Target: Protein MIX23, from Endopterygota: MMICPDFLEFQDNLKKMRILDDKIVYALNTSIPTESFKNKVDATSACQDLHAQIQKGHTERESVIKNCILATAESVKNLKAAKEANPNDFEILKNLKAEQKKLRLLQTEISVEEVIREKTNKLFTEKCRSYFKPDTL
Starting binder, a nanobody numbered sequentially from its first residue: QVQLQESGGGLVQAGGSLRLSCAGSGRTSSIHQMAWFRQAPGKEREFVSSITLKVDLTVYRDSVKGRFTIARDNAANAVYLQMNSLKPEDTAVYYCAARLRGEKDGYWGQGTQVTVSS

Predicted starting complex, target first:
Amino acid sequence: MMICPDFLEFQDNLKKMRILDDKIVYALNTSIPTESFKNKVDATSACQDLHAQIQKGHTERESVIKNCILATAESVKNLKAAKEANPNDFEILKNLKAEQKKLRLLQTEISVEEVIREKTNKLFTEKCRSYFKPDTL
Amino acid sequence: QVQLQESGGGLVQAGGSLRLSCAGSGRTSSIHQMAWFRQAPGKEREFVSSITLKVDLTVYRDSVKGRFTIARDNAANAVYLQMNSLKPEDTAVYYCAARLRGEKDGYWGQGTQVTVSS
């Protein structure tokens, strides 16, 4: 069974992982390693490494969010079955309500992640396009 | 105004390690990015690594990832480059560079020679 902590702990961990985007946004807005050196430097190498860091961080966060959603959805499914078997058990009803709320909050984190990811990718493209071509055509 | 001084270069056998240091003087509190570049004879100066100091964001050229580490040395008000698993193709003059907040041009050190023998 996948490990998915309570939502506050999950959110704190996700905030720590999202620090990467804050760092990259700060660096792109204040300096890019190659801009002042472009006539003397392989600017492409720095932008390539930044791109790799962005893609790795976004992929890792997406996986963590999706795995936690899958684990919580399975828990909700099991609690619904337990409720049908024991319809007057208030502990089952309490736990089901809590897990359903957790699932809704996790699904909201998908939308937040998309906004963060779009902002980082847009700024990267704006600052690195003259040094780094997209991998798509 | 910033002045940069590299140190730590020398001769080392392949597979060995060296640690380069770059000490800044002058308006060092205005430095927000420091970097290492290198230049082999007959070649253009190439990017090796950089660090954005406030957030400690590091960037590396692909050929040195996993072997070189850039880090801030708070005690010495300096930046260093730890170079491990050195190869003959790492032979070059290594230059430290700094960019100050709000300035387009960077400041350069004089360079330190690194020679890796096979």

Both the complexes and the binding outcomes described here are computed from models of the target and binder together; none has been measured.

### Mutant 1: p.His32Tyr + p.Asp105Gln

What happens when the binder's His32, in CDR1, becomes tyrosine while Asp105, in CDR3, becomes glutamine? In the starting design, the His32 side chain hydrogen-bonds to the backbone of target Thr30 and rests against that residue. Asp105 makes only slight contact with target Ser36.

Result: The mutant ranks far lower than the starting design, which remains the running best. The model no longer places the binder reliably, so no new contacts can be read for either residue. Tyrosine is bulkier than histidine and may fit poorly beside Thr30, but the two substitutions are tested together and neither can be singled out.

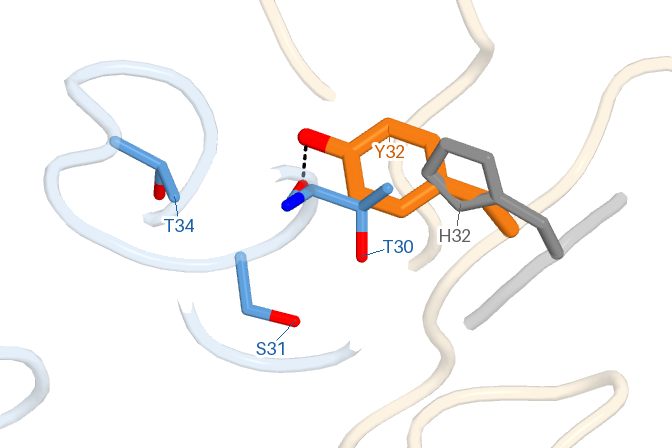
Close-up of p.His32Tyr with target residues Thr30, Ser31 and Thr34; the old side chain is gray, the new one orange and the target blue. In every panel, a dashed line is a polar contact in that particular model; the discussion ignores those that don't recur across predictions.

### Mutant 2: p.Val59Tyr + p.Lys104Asn

Can a large aromatic residue replace Val59 in CDR2, with asparagine replacing Lys104 in CDR3? Val59 lies against target Ala46, Asp49 and Leu50, on a helix. Lys104 hydrogen-bonds to target Ser36 through its own backbone, not its side chain.

Result: This pair is strongly disfavored by the calculation, and the starting design stays in place. Again the predicted pose is too uncertain to show what the new residues touch. Tyrosine is much larger than valine and may crowd the helix, though the change at Lys104 could also contribute.

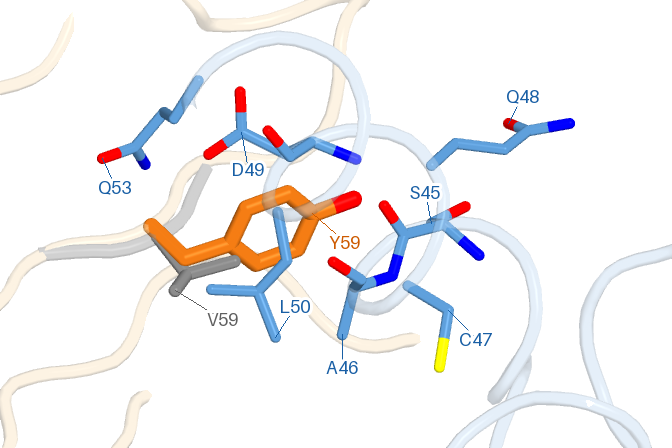
Close-up of p.Val59Tyr, laid onto the earlier design's pose, with target residues Ser45, Ala46, Cys47, Gln48, Asp49, Leu50 and Gln53.

### Mutant 3: p.His32Asp + p.Val59Ile

What if the same CDR1 and CDR2 positions receive different residues, aspartate at 32 and isoleucine at 59? The starting contacts are as before: His32 meets Thr30, and Val59 meets Ala46, Asp49 and Leu50.

Result: Predicted affinity rises, and this mutant becomes the running best. Asp32 has no lasting contact with the target. Ile59 still packs against Ala46 and Asp49, but the contact with Leu50 is no longer listed, and the backbone hydrogen bond from Lys104 to Ser36 is lost. Isoleucine preserves valine's greasy, branched character, yet the contacts as a whole do not explain the gain, nor do they show which substitution brings it.

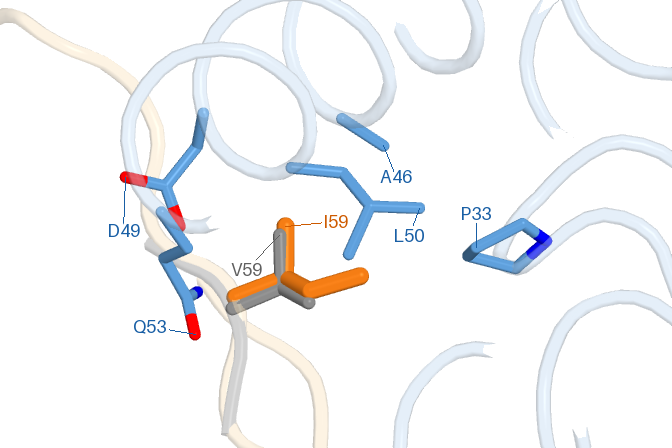
Close-up of p.Val59Ile with target residues Pro33, Ala46, Asp49, Leu50 and Gln53.

### Mutant 4: p.Lys54Met + p.Gly106Met

Does a pair of methionines help, one in CDR2 and one in CDR3? In the running best, Lys54 lies along target Tyr26, while Gly106 comes only just within reach of target Phe37.

Result: The mutant ranks level with the running best, which is kept. Met54 still packs against Tyr26, and Met106 now reaches Ser36. In exchange, the binder's Ala35, Phe37 and Ala97 all lose their contact with the target's Phe37. These gains and losses may offset each other, which would fit the unchanged ranking.

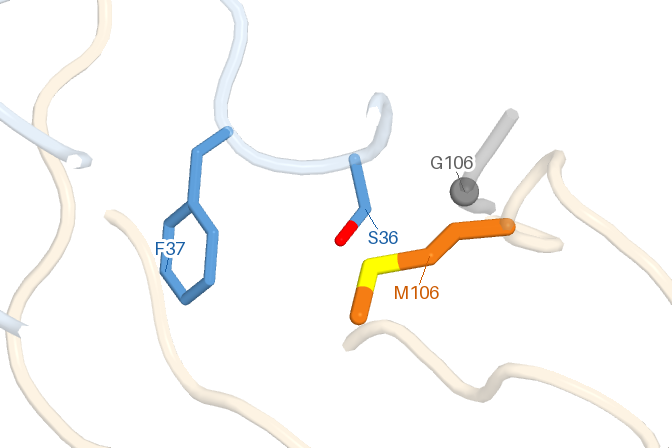
Close-up of p.Gly106Met with target residues Ser36 and Phe37.

### Mutant 5: p.Asp56Phe + p.Leu57Ile

How does CDR2 respond when Asp56 becomes phenylalanine and its neighbor Leu57 becomes isoleucine? Asp56 has no lasting contact with the target. Leu57 packs against target Ile24, a greasy residue on a helix.

Result: The pair is predicted to destabilize the complex severely, so the running best is unchanged. No trustworthy placement emerges for either new side chain. Leucine to isoleucine is a mild change, whereas aspartate to phenylalanine swaps a charge for a large ring; the latter is the likelier culprit, but this mutant cannot prove it.

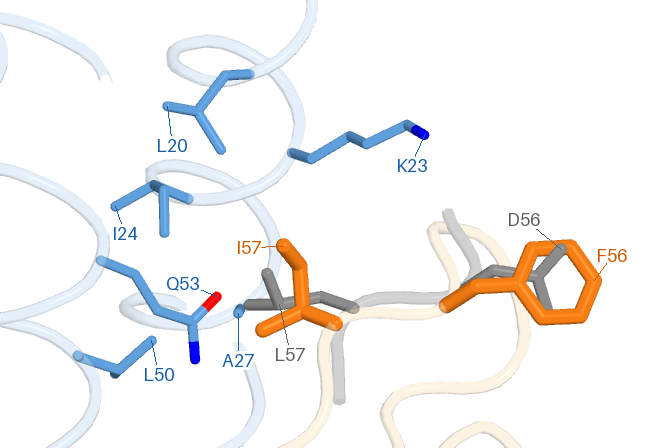
Close-up of p.Leu57Ile and p.Asp56Phe with target residues Leu20, Lys23, Ile24, Ala27, Leu50 and Gln53.

### Mutant 6: p.Gln33Glu

What does a negative charge do at position 33 in CDR1? In the running best, the neutral Gln33 packs against target Phe37, in a loop that also carries the positively charged Lys38.

Result: The substitution is favored by the calculation and becomes part of the running best. Glu33 keeps its packing on Phe37, gains a hydrogen bond to Ser31 and forms a salt bridge with Lys38. The attraction between opposite charges is a likely reason for the improvement, and because this is a single substitution, the predicted gain belongs to it alone.

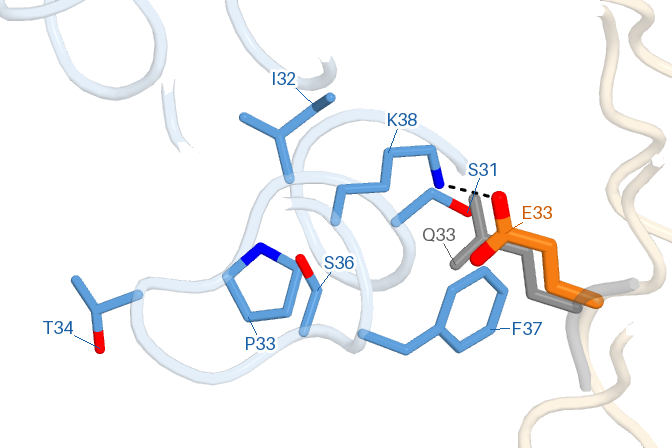
Close-up of p.Gln33Glu with target residues Ser31, Ile32, Pro33, Thr34, Ser36, Phe37 and Lys38.

### Mutant 7: p.Val55Ile + p.Thr58Asn

Do two modest-looking changes in CDR2 suit the target? Val55 packs against target Lys23 and Tyr26. Thr58 hydrogen-bonds to target Gln53 through its backbone.

Result: Predicted affinity falls sharply, and the running best stands. The modeled pose is not dependable enough to say what Ile55 or Asn58 contacts. The old contacts offer no clear reason for so large a drop, and the pair alone does not show which residue is responsible.

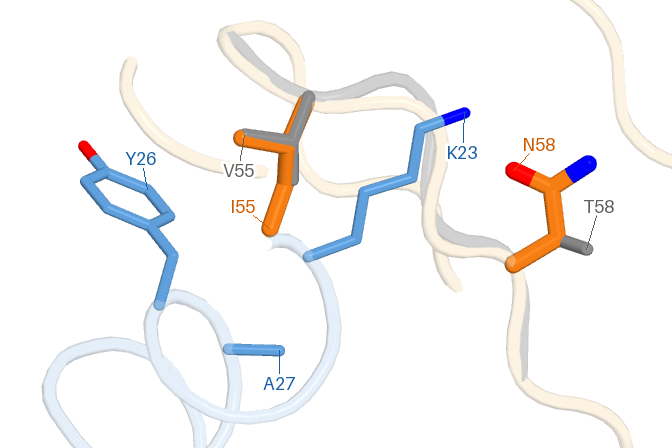
Close-up of p.Val55Ile and p.Thr58Asn, laid onto the earlier design's pose, with target residues Lys23, Tyr26 and Ala27.

### Mutant 8: p.Lys54Tyr

Could an aromatic residue at position 54 in CDR2 pair well with the target's own aromatic Tyr26? Lys54 already lies against that residue in the running best.

Result: The mutant ranks far below the running best and is not carried forward. The model finds no dependable arrangement, so any contact between the two tyrosines remains unknown. A rigid ring may fit less easily here than lysine's long, flexible chain.

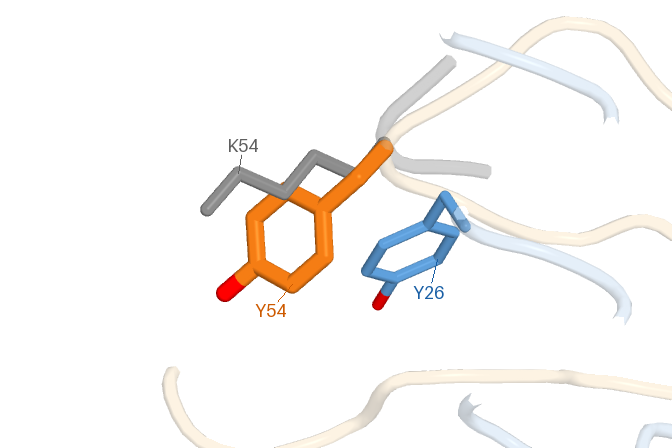
Close-up of p.Lys54Tyr with target residue Tyr26.

### Mutant 9: p.Ser50Trp + p.Lys54Ser

What if bulk is added at one CDR2 position and removed at another? Ser50 makes only marginal contact with target Lys38, and tryptophan would make it far larger. Lys54, which rests on target Tyr26, becomes a short serine.

Result: The calculation strongly disfavors this combination, leaving the running best as it is. Neither new residue has a reliably modeled position. Serine is too short to replace lysine's reach toward Tyr26, which may contribute, but the effect of Trp50 cannot be separated from it.

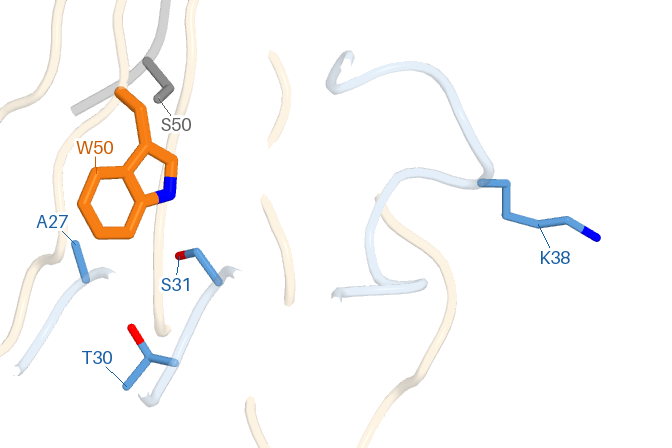
Close-up of p.Ser50Trp with target residues Ala27, Thr30, Ser31 and Lys38.

### Mutant 10: p.Thr58Asn

What does asparagine do at position 58 when Val55 is left alone? Thr58 sits in CDR2, where its backbone hydrogen-bonds to target Gln53.

Result: The single substitution is predicted to destabilize the complex severely, and the running best keeps Thr58. Once more the pose is unresolved. Asn58 is therefore enough to cause a large predicted loss by itself, while Val55Ile remains unjudged. Asparagine also has a backbone that could make the same bond, so the contacts do not explain the result.

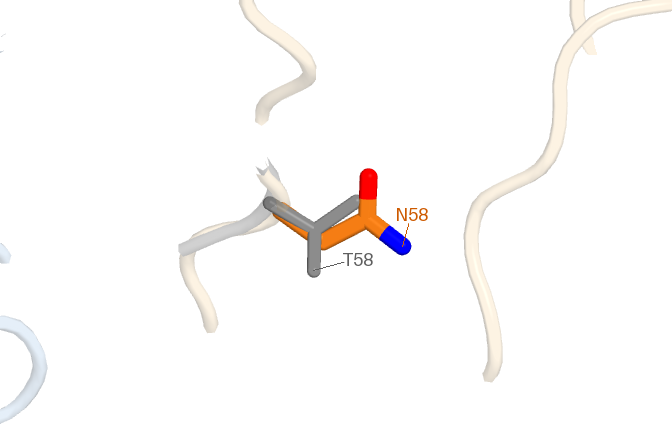
Close-up of p.Thr58Asn; no target residue is close enough to be drawn.

### Mutant 11: p.Lys104Leu

Is a greasy side chain acceptable at position 104 in CDR3? In the running best, the positively charged Lys104 forms a salt bridge with target Glu35.

Result: The mutant ranks lower, and Lys104 is retained. The binder adopts a different pose, in which Leu104 packs against target Lys66, Ile69 and Ile110. Leucine has no charge with which to hold Glu35, a likely part of the reason, and its new greasy contacts do not make up the difference in the prediction.

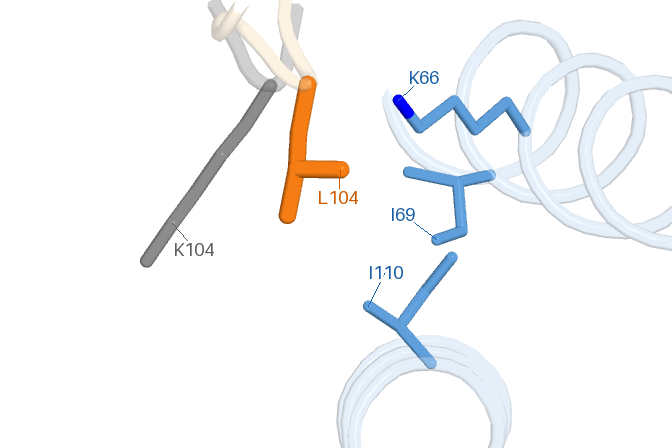
Close-up of p.Lys104Leu, with the old binder laid onto the new pose, and target residues Lys66, Ile69 and Ile110.

### Mutant 12: p.Ser50Asp

Does a second acidic residue near target Lys38 add anything? Ser50, in CDR2, touches Lys38 only lightly, while Glu33 already forms a salt bridge with it.

Result: Predicted affinity is essentially unchanged, so the running best is kept. Asp50 does form a salt bridge with Lys38. Elsewhere, Glu33 gains packing on Ser31, and Thr52 and Leu57 both reach Ala27. Since Glu33 already pairs with Lys38, a second negative charge may bring little extra benefit.

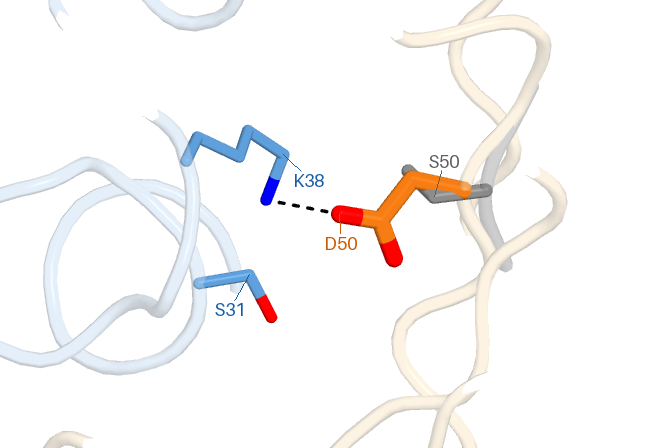
Close-up of p.Ser50Asp with target residues Ser31 and Lys38.

### Mutant 13: p.Ala97Gly + p.Gly106Trp

What follows when CDR3 loses a small side chain at 97 and gains a very large one at 106? Ala97 packs against target Phe37, and Gly106 lies at the edge of the same residue.

Result: The mutant is disfavored by the calculation, and the running best does not change. Gly97 has no lasting contact with the target, while Trp106 packs against Ser36. The binder's Phe47 gains contact with target Phe37, but Ala35 and Arg99 lose theirs. Weaker packing around Phe37 is a plausible reason, although the two substitutions cannot be separated.

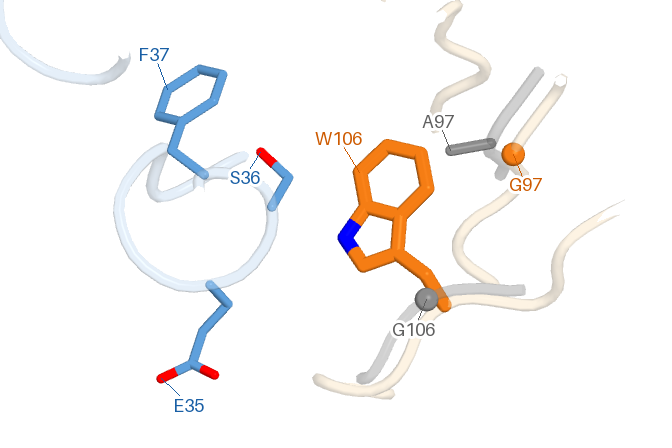
Close-up of p.Gly106Trp and p.Ala97Gly with target residues Glu35, Ser36 and Phe37.

### Mutant 14: p.Leu57Tyr

Can tyrosine take the place of Leu57 in CDR2? The leucine packs against target Lys23 and Ile24 on the helix.

Result: Predicted affinity falls steeply, and Leu57 stays in the running best. The model gives no firm position for Tyr57. Its ring is larger than leucine's side chain and carries a polar hydroxyl, so it may suit this greasy contact poorly.

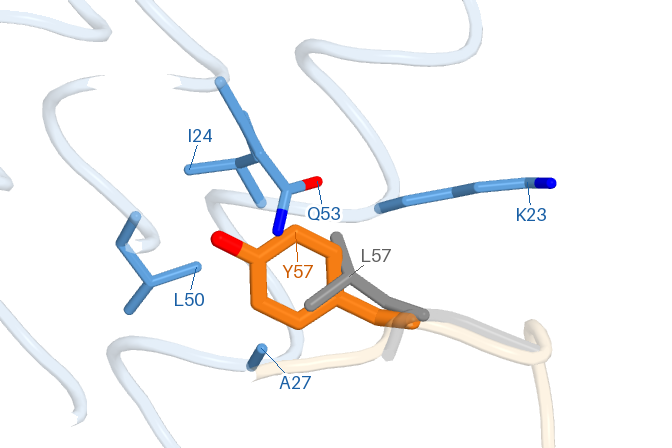
Close-up of p.Leu57Tyr, laid onto the earlier design's pose, with target residues Lys23, Ile24, Ala27, Leu50 and Gln53.

### Mutant 15: p.Thr52Ile + p.Leu57Ile

What do two isoleucines do together in CDR2? Thr52 packs against target Tyr26 and hydrogen-bonds to Ser31. Leu57 packs against Lys23 and Ile24.

Result: The pair is predicted to stabilize the complex, and it becomes the running best. Ile52 packs against Tyr26 and Ala27, giving up the hydrogen bond to Ser31. Ile57 touches Lys23 and Ala27 instead of Lys23 and Ile24, while Ile59 loses its contact with Asp49. Greasy contact with Ala27 may outweigh the lost polar one, but the credit belongs to the pair.

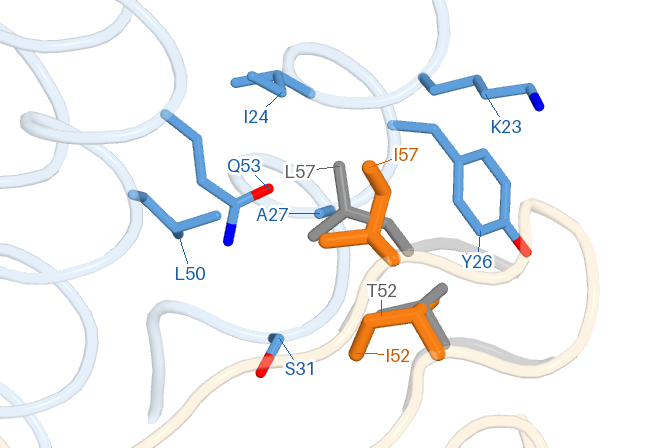
Close-up of p.Leu57Ile and p.Thr52Ile with target residues Lys23, Ile24, Tyr26, Ala27, Ser31, Leu50 and Gln53.

### Which design ranks highest overall?

It is the last mutant, carrying p.His32Asp + p.Gln33Glu + p.Thr52Ile + p.Leu57Ile + p.Val59Ile. It ranks far above the starting design, and its interface is modeled with confidence.

Overall best design: QVQLQESGGGLVQAGGSLRLSCAGSGRTSSIDEMAWFRQAPGKEREFVSSIILKVDITIYRDSVKGRFTIARDNAANAVYLQMNSLKPEDTAVYYCAARLRGEKDGYWGQGTQVTVSS

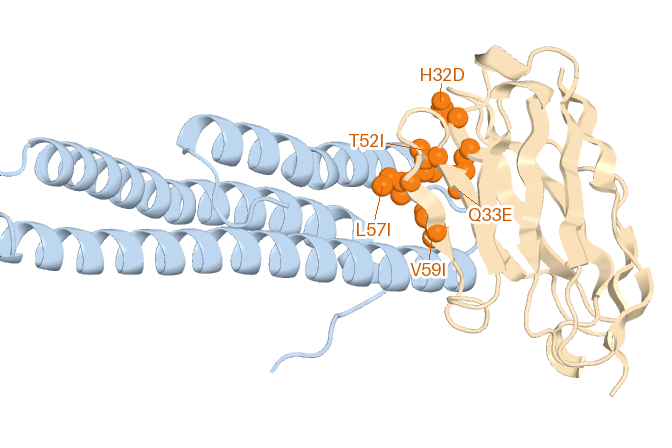
The whole final complex, with the target pale blue, the binder pale orange and the side chains that differ from the start shown as orange spheres.

### What does this target want from a binder?

The predictions favor an acidic residue at binder position 33, where glutamate can pair with target Lys38; this is the clearest lesson, since it rests on a single substitution. A second acid at position 50 adds no predicted benefit.

Along the target's helices, they favor compact, greasy side chains at positions 52, 57 and 59, facing Tyr26, Ala27, Ala46 and Leu50. Isoleucine appears at all three in the best design, but always arrives with a partner, so its individual effects are unknown. Tyrosine is best avoided at 57 and, less certainly, at 59.

Position 54 favors a long, flexible chain against Tyr26: lysine works, methionine ranks level in a pair, and tyrosine does badly. Thr58 is best kept, for reasons the contacts do not reveal. Lysine is preferred to leucine at 104.

Around target Phe37, the small Ala97 is worth keeping, and large residues at 106 bring no predicted gain. Lys65, which forms a salt bridge with target Asp49, is present throughout but never tested.